Scientist: The surface this binder covers is one face of a helix, plus neighbouring loops, on the UPF0102 protein MM35RIKEN_05680 from Bacillota.

The target's sequence is MSRSVGTWGEAQVANYLRQKKFRLVAHSYRCRFGEIDLIAMDGNTLCFVEVKTRSNLSVGLPRDYVTAAKRERIRKTALFYLSEKNLDCPVRFDVAEVYRGADGGVARITYMKNAFEVEAN

The starting design, a minibinder of 94 residues, is MSEAEVEEFKRDARKLLAQVDEFAAKALAAEGKDARKYREYKIEAKKAKFTLLLTLEVLQEHAEATGDEKLKREVEEIRRQLRAILRKYPRMTQ

Predicted starting complex, target first:
Amino acid sequence: MSRSVGTWGEAQVANYLRQKKFRLVAHSYRCRFGEIDLIAMDGNTLCFVEVKTRSNLSVGLPRDYVTAAKRERIRKTALFYLSEKNLDCPVRFDVAEVYRGADGGVARITYMKNAFEVEAN
Amino acid sequence: MSEAEVEEFKRDARKLLAQVDEFAAKALAAEGKDARKYREYKIEAKKAKFTLLLTLEVLQEHAEATGDEKLKREVEEIRRQLRAILRKYPRMTQ
């Protein structure tokens, strides 16, 4: 169930990013160090995007944050991705919140550029 | 991290260490003889080295969190072996 909801949310954010002229690079990237929901280019910046799917009933409630443990897993995964692709470009870590309406459609997307920092190297 | 996961990461670390050694040696053998193979082997050696360093970070973090002194020593030994390989092949993993 939660995977199905996350997959829907990732698809919605991917569509949103295409409309914002991001170039989608990867979806559900996984390696032994962790996983990244979406990878996309915003101009020359490679963006590692965490997608959070929320119900419309959670509007106005405190926002979930990315825990320190999750940030570390994302850091290692992003570094592995850069090494595998032999990339040396600016990077950014973004968060997208997708609010699912009662009808199952998208009620709102909140996109937070540079939502958290991770240690390089 | 479970005991089984720790063992998997240790096996991966040892495999990656062997790969750094293998690809660095192959890169050195290809240098000046086959430019395409030289570049390919250097890329593989660099990837193996970087992945090994990440793998050792995971193991080190677990060892510190659990107080596992044996695992700390195993990680230190692998780091020492990696440093020896890098000294033996100084340009092959950069």

What does that surface offer?

Colleague: The target's F33, L79 and F80 form a hydrophobic patch. Around it lie the charged R32, E72, R75, K76 and E84, and the polar S83 and N86. The binder lays its second helix across this site, while its first helix reaches the loop bearing R32 and F33. All structures and outcomes here are computed predictions, not laboratory measurements. Each variant is compared with the reference, the best design so far, beginning with the starting sequence.

Scientist: What does L54D do to the binder?

Colleague: It is expected to reduce affinity greatly. L54, on the second helix, rests against the target's F33 and F80, and with aspartate there the binder has no reliable placement. Burying a charge against aromatic rings probably costs too much, since they cannot replace the water it gives up.

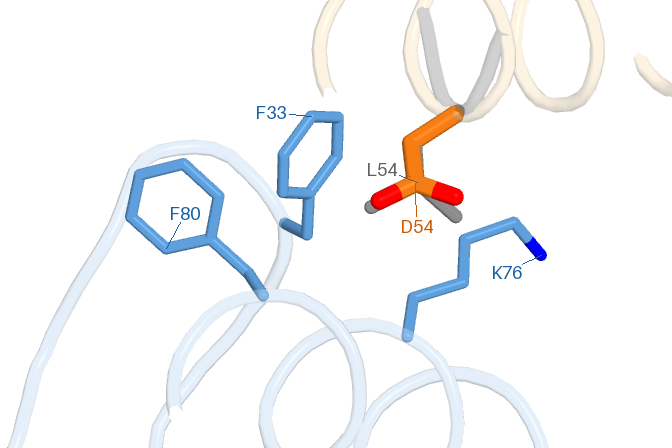
L54D is overlaid on the reference pose, with the old side chain gray, the new one orange, and target F33, K76 and F80 blue. Only one of the repeated predictions is pictured each time, with dashes for its possible hydrogen bonds; the text counts only contacts that most of the models share.

Scientist: How about F9M, on the first helix?

Colleague: That variant is far inferior by the score. The binder's F9 leans on the target's F33, whereas the methionine version yields no trustworthy complex. Both side chains are hydrophobic, which suggests that a flat, rigid ring supplies something a flexible chain cannot.

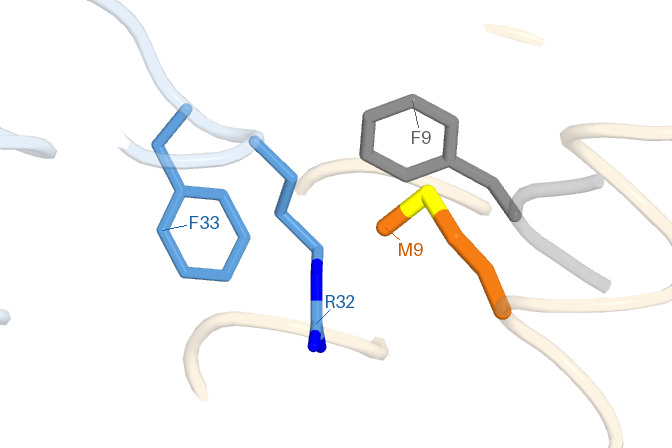
F9M is shown beside the target's R32 and F33.

Scientist: And K47R, on the second helix?

Colleague: It is predicted to be harmless but no real gain, so lysine stays. K47 lies against the target's E84 and hydrogen bonds to its backbone. Arginine only grazes S83 and E84, while a salt bridge appears between the binder's E8 and the target's R32. The loss and the gain may cancel.

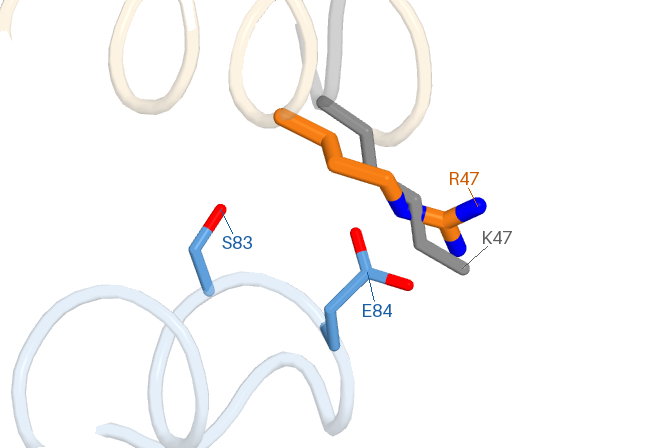
K47R appears with target residues S83 and E84.

Scientist: What happens with E57W?

Colleague: It is predicted to diminish binding sharply. E57, on the second helix, forms a salt bridge with the target's R75, although it also sits near the like charge of E72. With tryptophan, no dependable binding mode emerges. Losing the bridge and adding bulk likely outweigh any relief from repulsion.

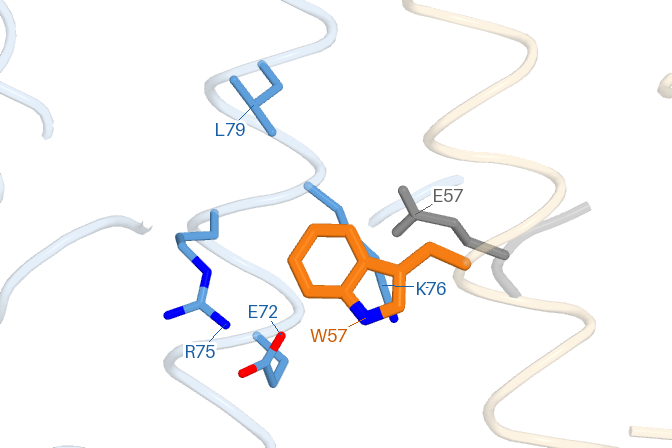
E57W is drawn among the target's E72, R75, K76 and L79.

Scientist: What about reversing a charge one turn along, with E61R?

Colleague: This underperforms badly in silico. The binder's E61 pairs with the target's K76 and also lies close to E72. Arginine might seem a good partner for E72, yet the variant cannot be placed with confidence. The target's R75 and K76 plausibly make this edge unwelcoming to another positive charge.

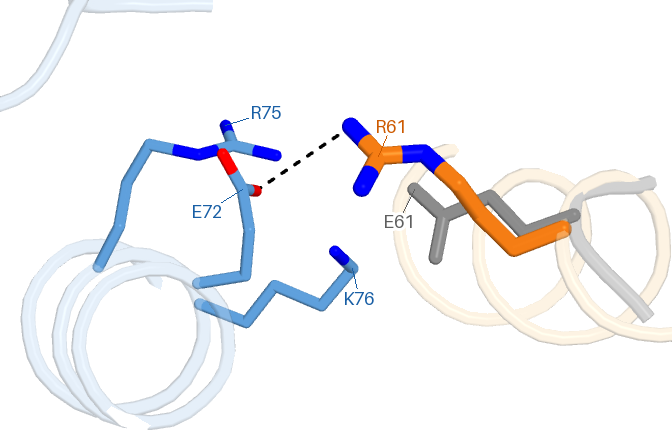
E61R is seen with E72, R75 and K76 of the target.

Scientist: How does K46S fare?

Colleague: It is inferior by the score. K46, on the second helix, only brushes the target's N86, and serine makes no lasting contact. So faint an interaction hardly explains the result, though serine's weaker preference for helices could contribute.

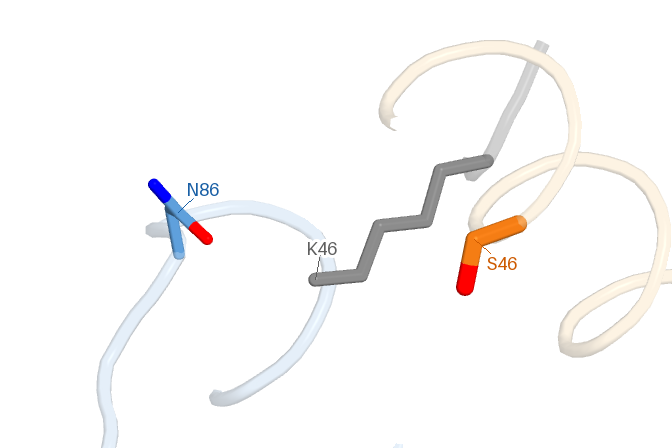
K46S is shown near the target's N86.

Scientist: What does K47Y give?

Colleague: It is predicted to be very harmful. In place of lysine's packing and backbone hydrogen bond with the target's E84, there is no convincing docked arrangement at all. A broad, stiff ring may fit this polar rim poorly, where a flexible, positive side chain can adapt.

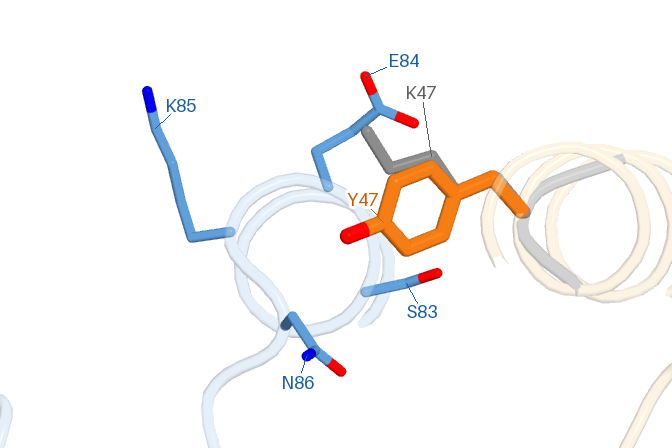
K47Y is superimposed on the reference pose, with target S83, E84, K85 and N86.

Scientist: And V58D?

Colleague: Affinity is expected to stay about the same, so the reference keeps valine. V58, on the second helix, nestles against the target's F33 and K76. Aspartate instead forms salt bridges with the target's R73 and K76, while the binder's K47 loses its hydrogen bond to E84. This position apparently borders both the hydrophobic patch and the basic residues, so either chemistry finds a partner.

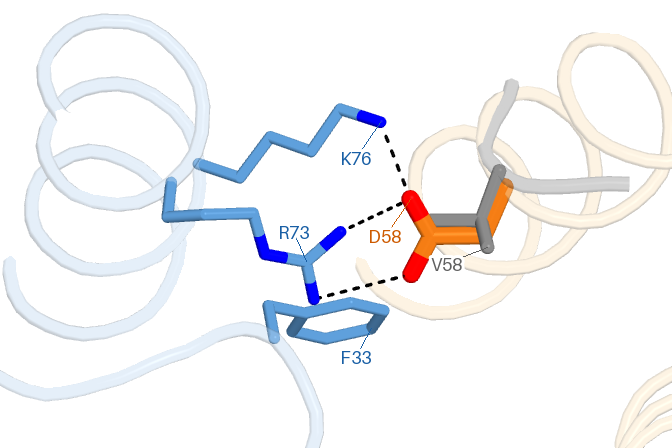
V58D is pictured with the target's F33, R73 and K76.

Scientist: Back on the first helix, what about D12Q?

Colleague: By the score, it is far inferior. The binder's D12 makes only glancing contact with the target's R32, yet glutamine leaves the complex poorly defined. Direct contact does not account for so large an effect. Longer-range attraction between the acid and the arginine may be what is lost.

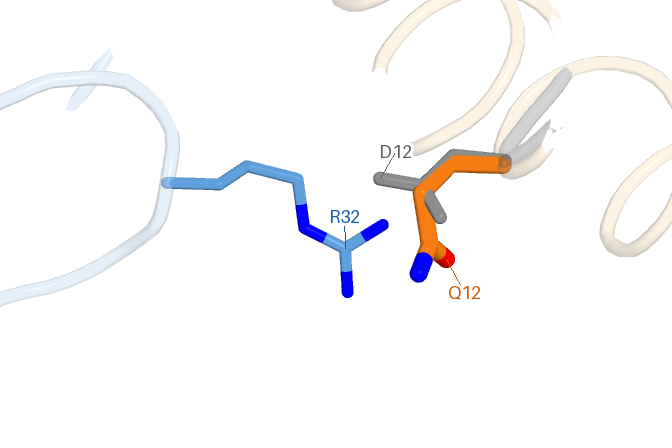
D12Q is laid over the reference pose beside target R32.

Scientist: What comes of F9W?

Colleague: This mutation is expected to enhance affinity, and the variant becomes the reference. Phenylalanine contacts the target's F33, while tryptophan lies against both F33 and R32. Its larger ring system seems to preserve the aromatic contact that methionine cannot offer while extending to the arginine, a common partner for tryptophan.

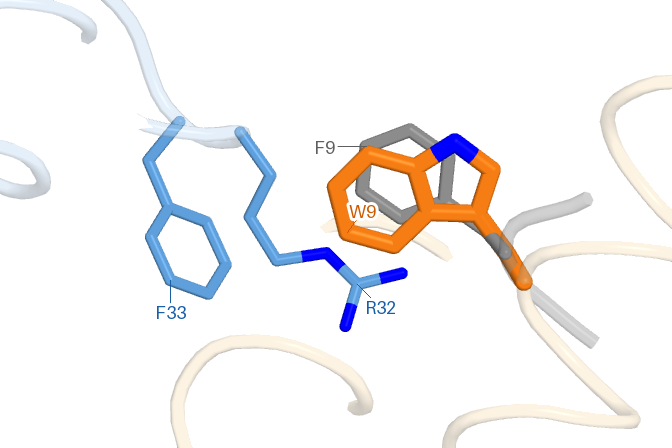
F9W is displayed with target residues R32 and F33.

Scientist: With W9 carried forward, what does L52A do?

Colleague: It performs about the same in silico and is not kept. Neither leucine nor alanine at this second-helix position touches the target consistently, which may be why the change is tolerated. Elsewhere, the binder's I43 settles against the target's N86 without evident benefit.

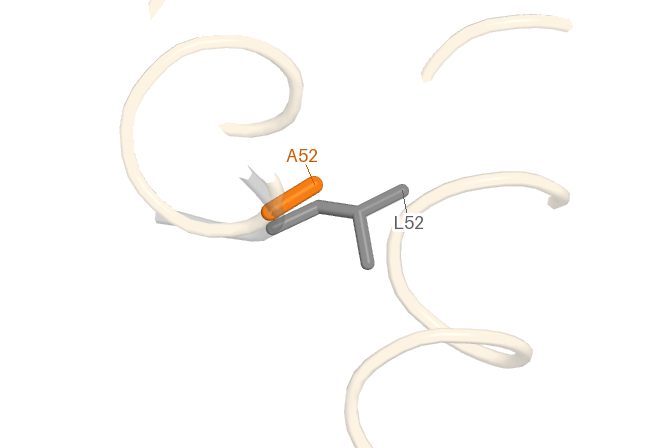
L52A is shown with no target residue close enough to be drawn.

Scientist: How does F50E compare?

Colleague: It is predicted to diminish binding severely. F50, on the second helix, covers the target's L79 and S83, and the glutamate variant finds no well-defined position on the target. A carboxylate is probably a poor neighbour for L79, with no charge there to pair with it.

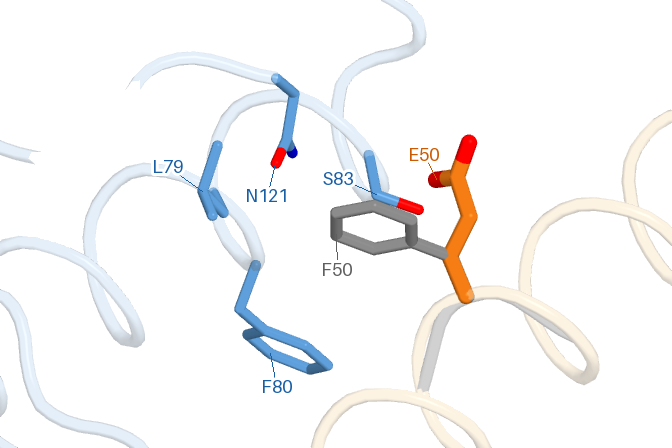
F50E is overlaid on the reference pose, with target L79, F80, S83 and N121.

Scientist: And K47H?

Colleague: It underperforms in silico. In the current reference, K47 simply rests on the target's E84. Histidine touches F80, S83 and E84 and hydrogen bonds to S83. The binder's I43 also gains contact with the target's N86, while its D12 stops packing against R32. The added contacts do not explain the decline. Since arginine is tolerated and tyrosine is not, positive charge or flexibility may count for more here.

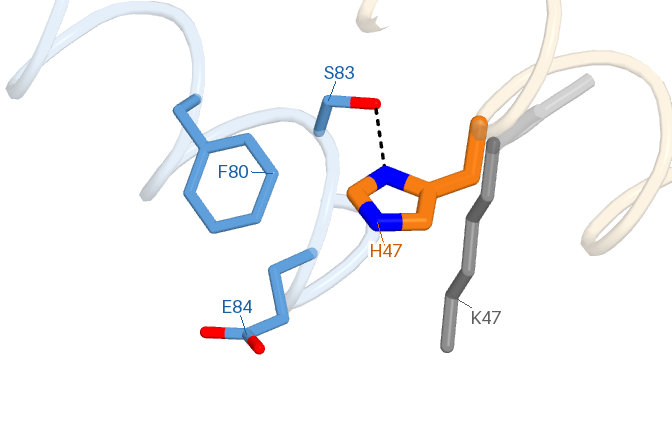
K47H is drawn alongside the target's F80, S83 and E84.

Scientist: What is the outcome for I43M?

Colleague: It is predicted to be harmless, with no advantage, so isoleucine remains. I43, on the second helix, scarcely reaches the target's N86. The longer methionine makes fuller contact with it, but the binder's K47 no longer packs against E84. One peripheral contact seems to be traded for another.

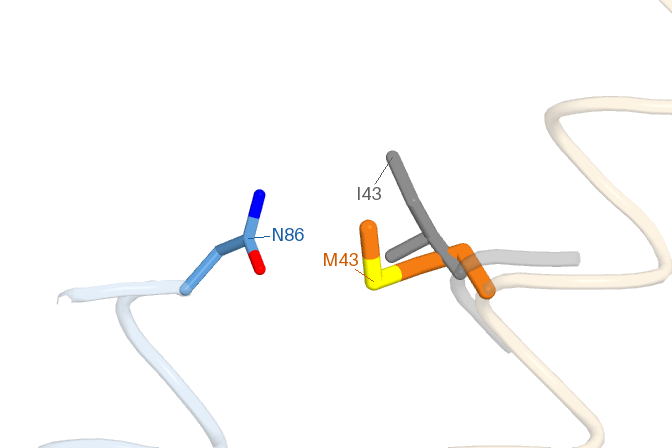
I43M appears next to N86 of the target.

Scientist: What about E57D?

Colleague: It is expected to reduce affinity substantially. Aspartate keeps the charge but is one methylene shorter, and glutamate's salt bridge to the target's R75 gives way to marginal contact with R75 and K76. Together with E57W, this suggests that the position needs both a negative charge and the length to deliver it.

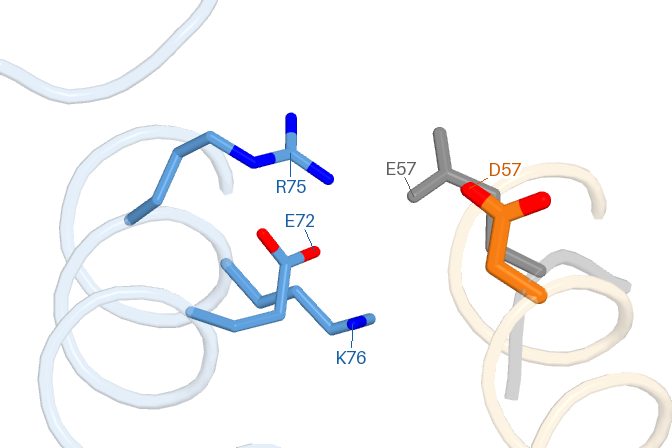
E57D is shown with target residues E72, R75 and K76.

Scientist: What does W9D do on the first helix?

Colleague: The variant underperforms heavily in silico. The binder's W9 spans the target's R32 and F33, and with aspartate in its place no credible complex forms. An acid could in principle pair with R32, but it offers F33 almost no nonpolar surface. With methionine also faring poorly, an aromatic ring appears to be what this position needs.

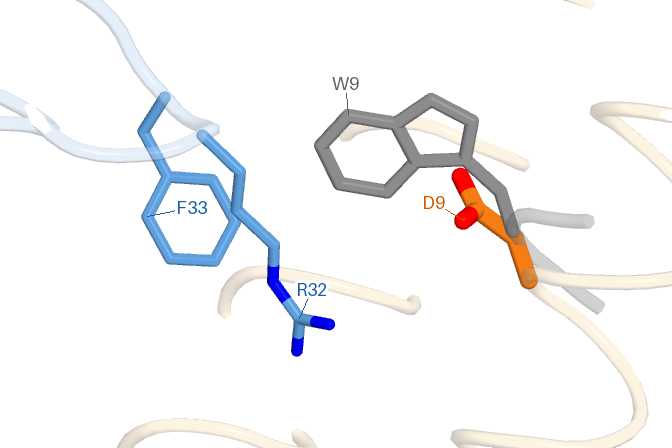
W9D is pictured beside the target's R32 and F33.

Scientist: How does F50V turn out?

Colleague: It is predicted to boost binding strongly, so the reference now carries F9W+F50V. Phenylalanine touches the target's L79 and S83, whereas valine keeps only S83. The binder's I43 gains packing against the target's N86, and the binder's D12 loses packing against the target's R32 but has a salt bridge to it. These contacts do not readily explain the size of the gain. Perhaps a smaller side chain lets the helix seat better, provided it is nonpolar, unlike glutamate.

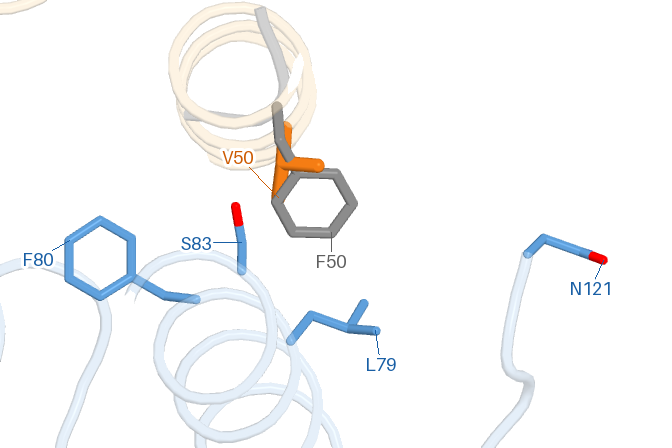
F50V is drawn with target residues L79, F80, S83 and N121.

Scientist: And D12E?

Colleague: By the score it is about level with the reference, so aspartate stays. The binder's D12 now has that salt bridge to the target's R32, whereas glutamate holds no persistent contact with the target. Since the neutral glutamine fares so badly in the earlier background, a negative charge in this area may matter more than a precise ion pair.

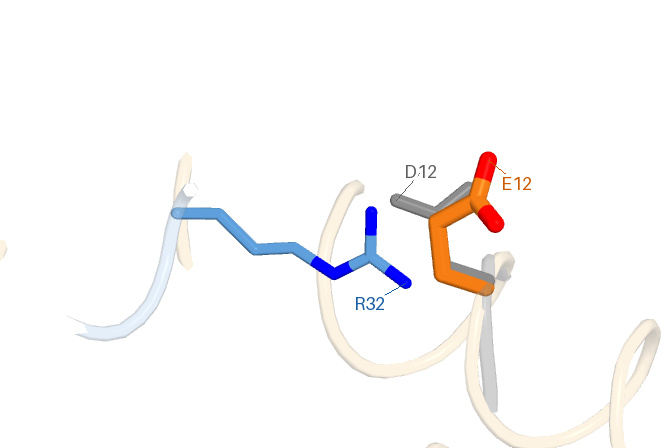
D12E is seen with the target's R32.

Scientist: What is the effect of L54M?

Colleague: This mutation is predicted to be very harmful. In the current reference, L54 sits against the target's F33, K76, L79 and F80, and methionine touches the same residues, so its own contacts do not explain the drop. Nearby, the binder's T51 loses its packing against the target's F80, while the binder's K47 picks up the target's S83. The longer, unbranched chain may disturb the fit around it. Taken with L54D, this suggests that shape matters here as well as hydrophobicity.

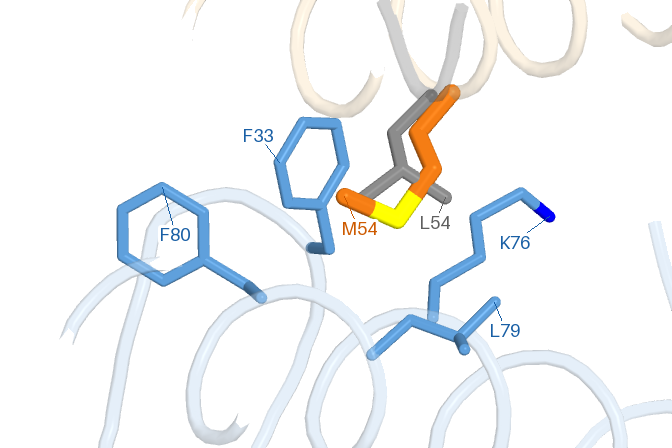
L54M appears among the target's F33, K76, L79 and F80.

Scientist: Which design is best overall?

Colleague: The one carrying F9W+F50V. It is far superior to the starting design by the score, and its interface is predicted with confidence.

Its sequence is MSEAEVEEWKRDARKLLAQVDEFAAKALAAEGKDARKYREYKIEAKKAKVTLLLTLEVLQEHAEATGDEKLKREVEEIRRQLRAILRKYPRMTQ

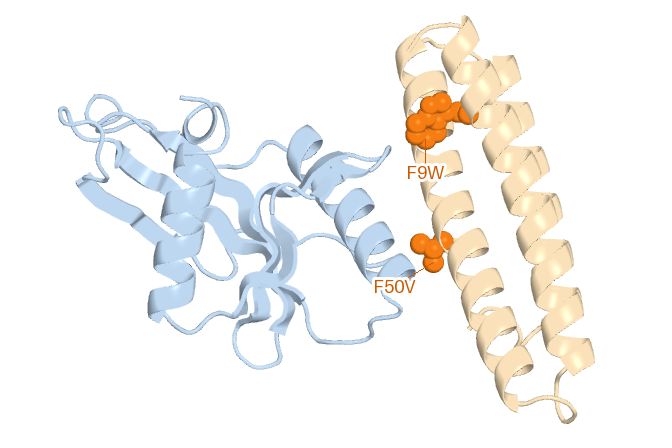
The whole final complex is shown with the target pale blue, the binder pale orange, and the side chains changed by F9W+F50V as orange spheres.

Scientist: So what does this target want from a binder?

Colleague: The predictions favor a closely fitted nonpolar centre on the binder's second helix. Leucine at 54 fills the patch formed by the target's F33, L79 and F80, with the binder's T51 alongside, though no variant tests that threonine. Position 50 does best with the small, nonpolar valine. On the first helix, position 9 calls for an aromatic ring, preferably tryptophan, which covers both R32 and F33 of the target.

Around that centre, they favor complementary charges: glutamate at 57 to reach the target's R75, glutamate at 61 for its K76, either acid at 12 near its R32, and lysine or arginine at 47 beside its E84. Lysine is also preferred to serine at 46. There is more latitude at binder positions 43 and 52, and at 58, which accepts valine or aspartate.

The predictions argue against acids at 9, 50 and 54, methionine at 9 or 54, rings at 47, a shorter or much bulkier residue at 57, a positive charge at 61, and loss of the charge at 12. Extra contacts alone are a poor guide, since histidine at 47 touches more of the target and underperforms in silico, while valine at 50 touches less and outperforms.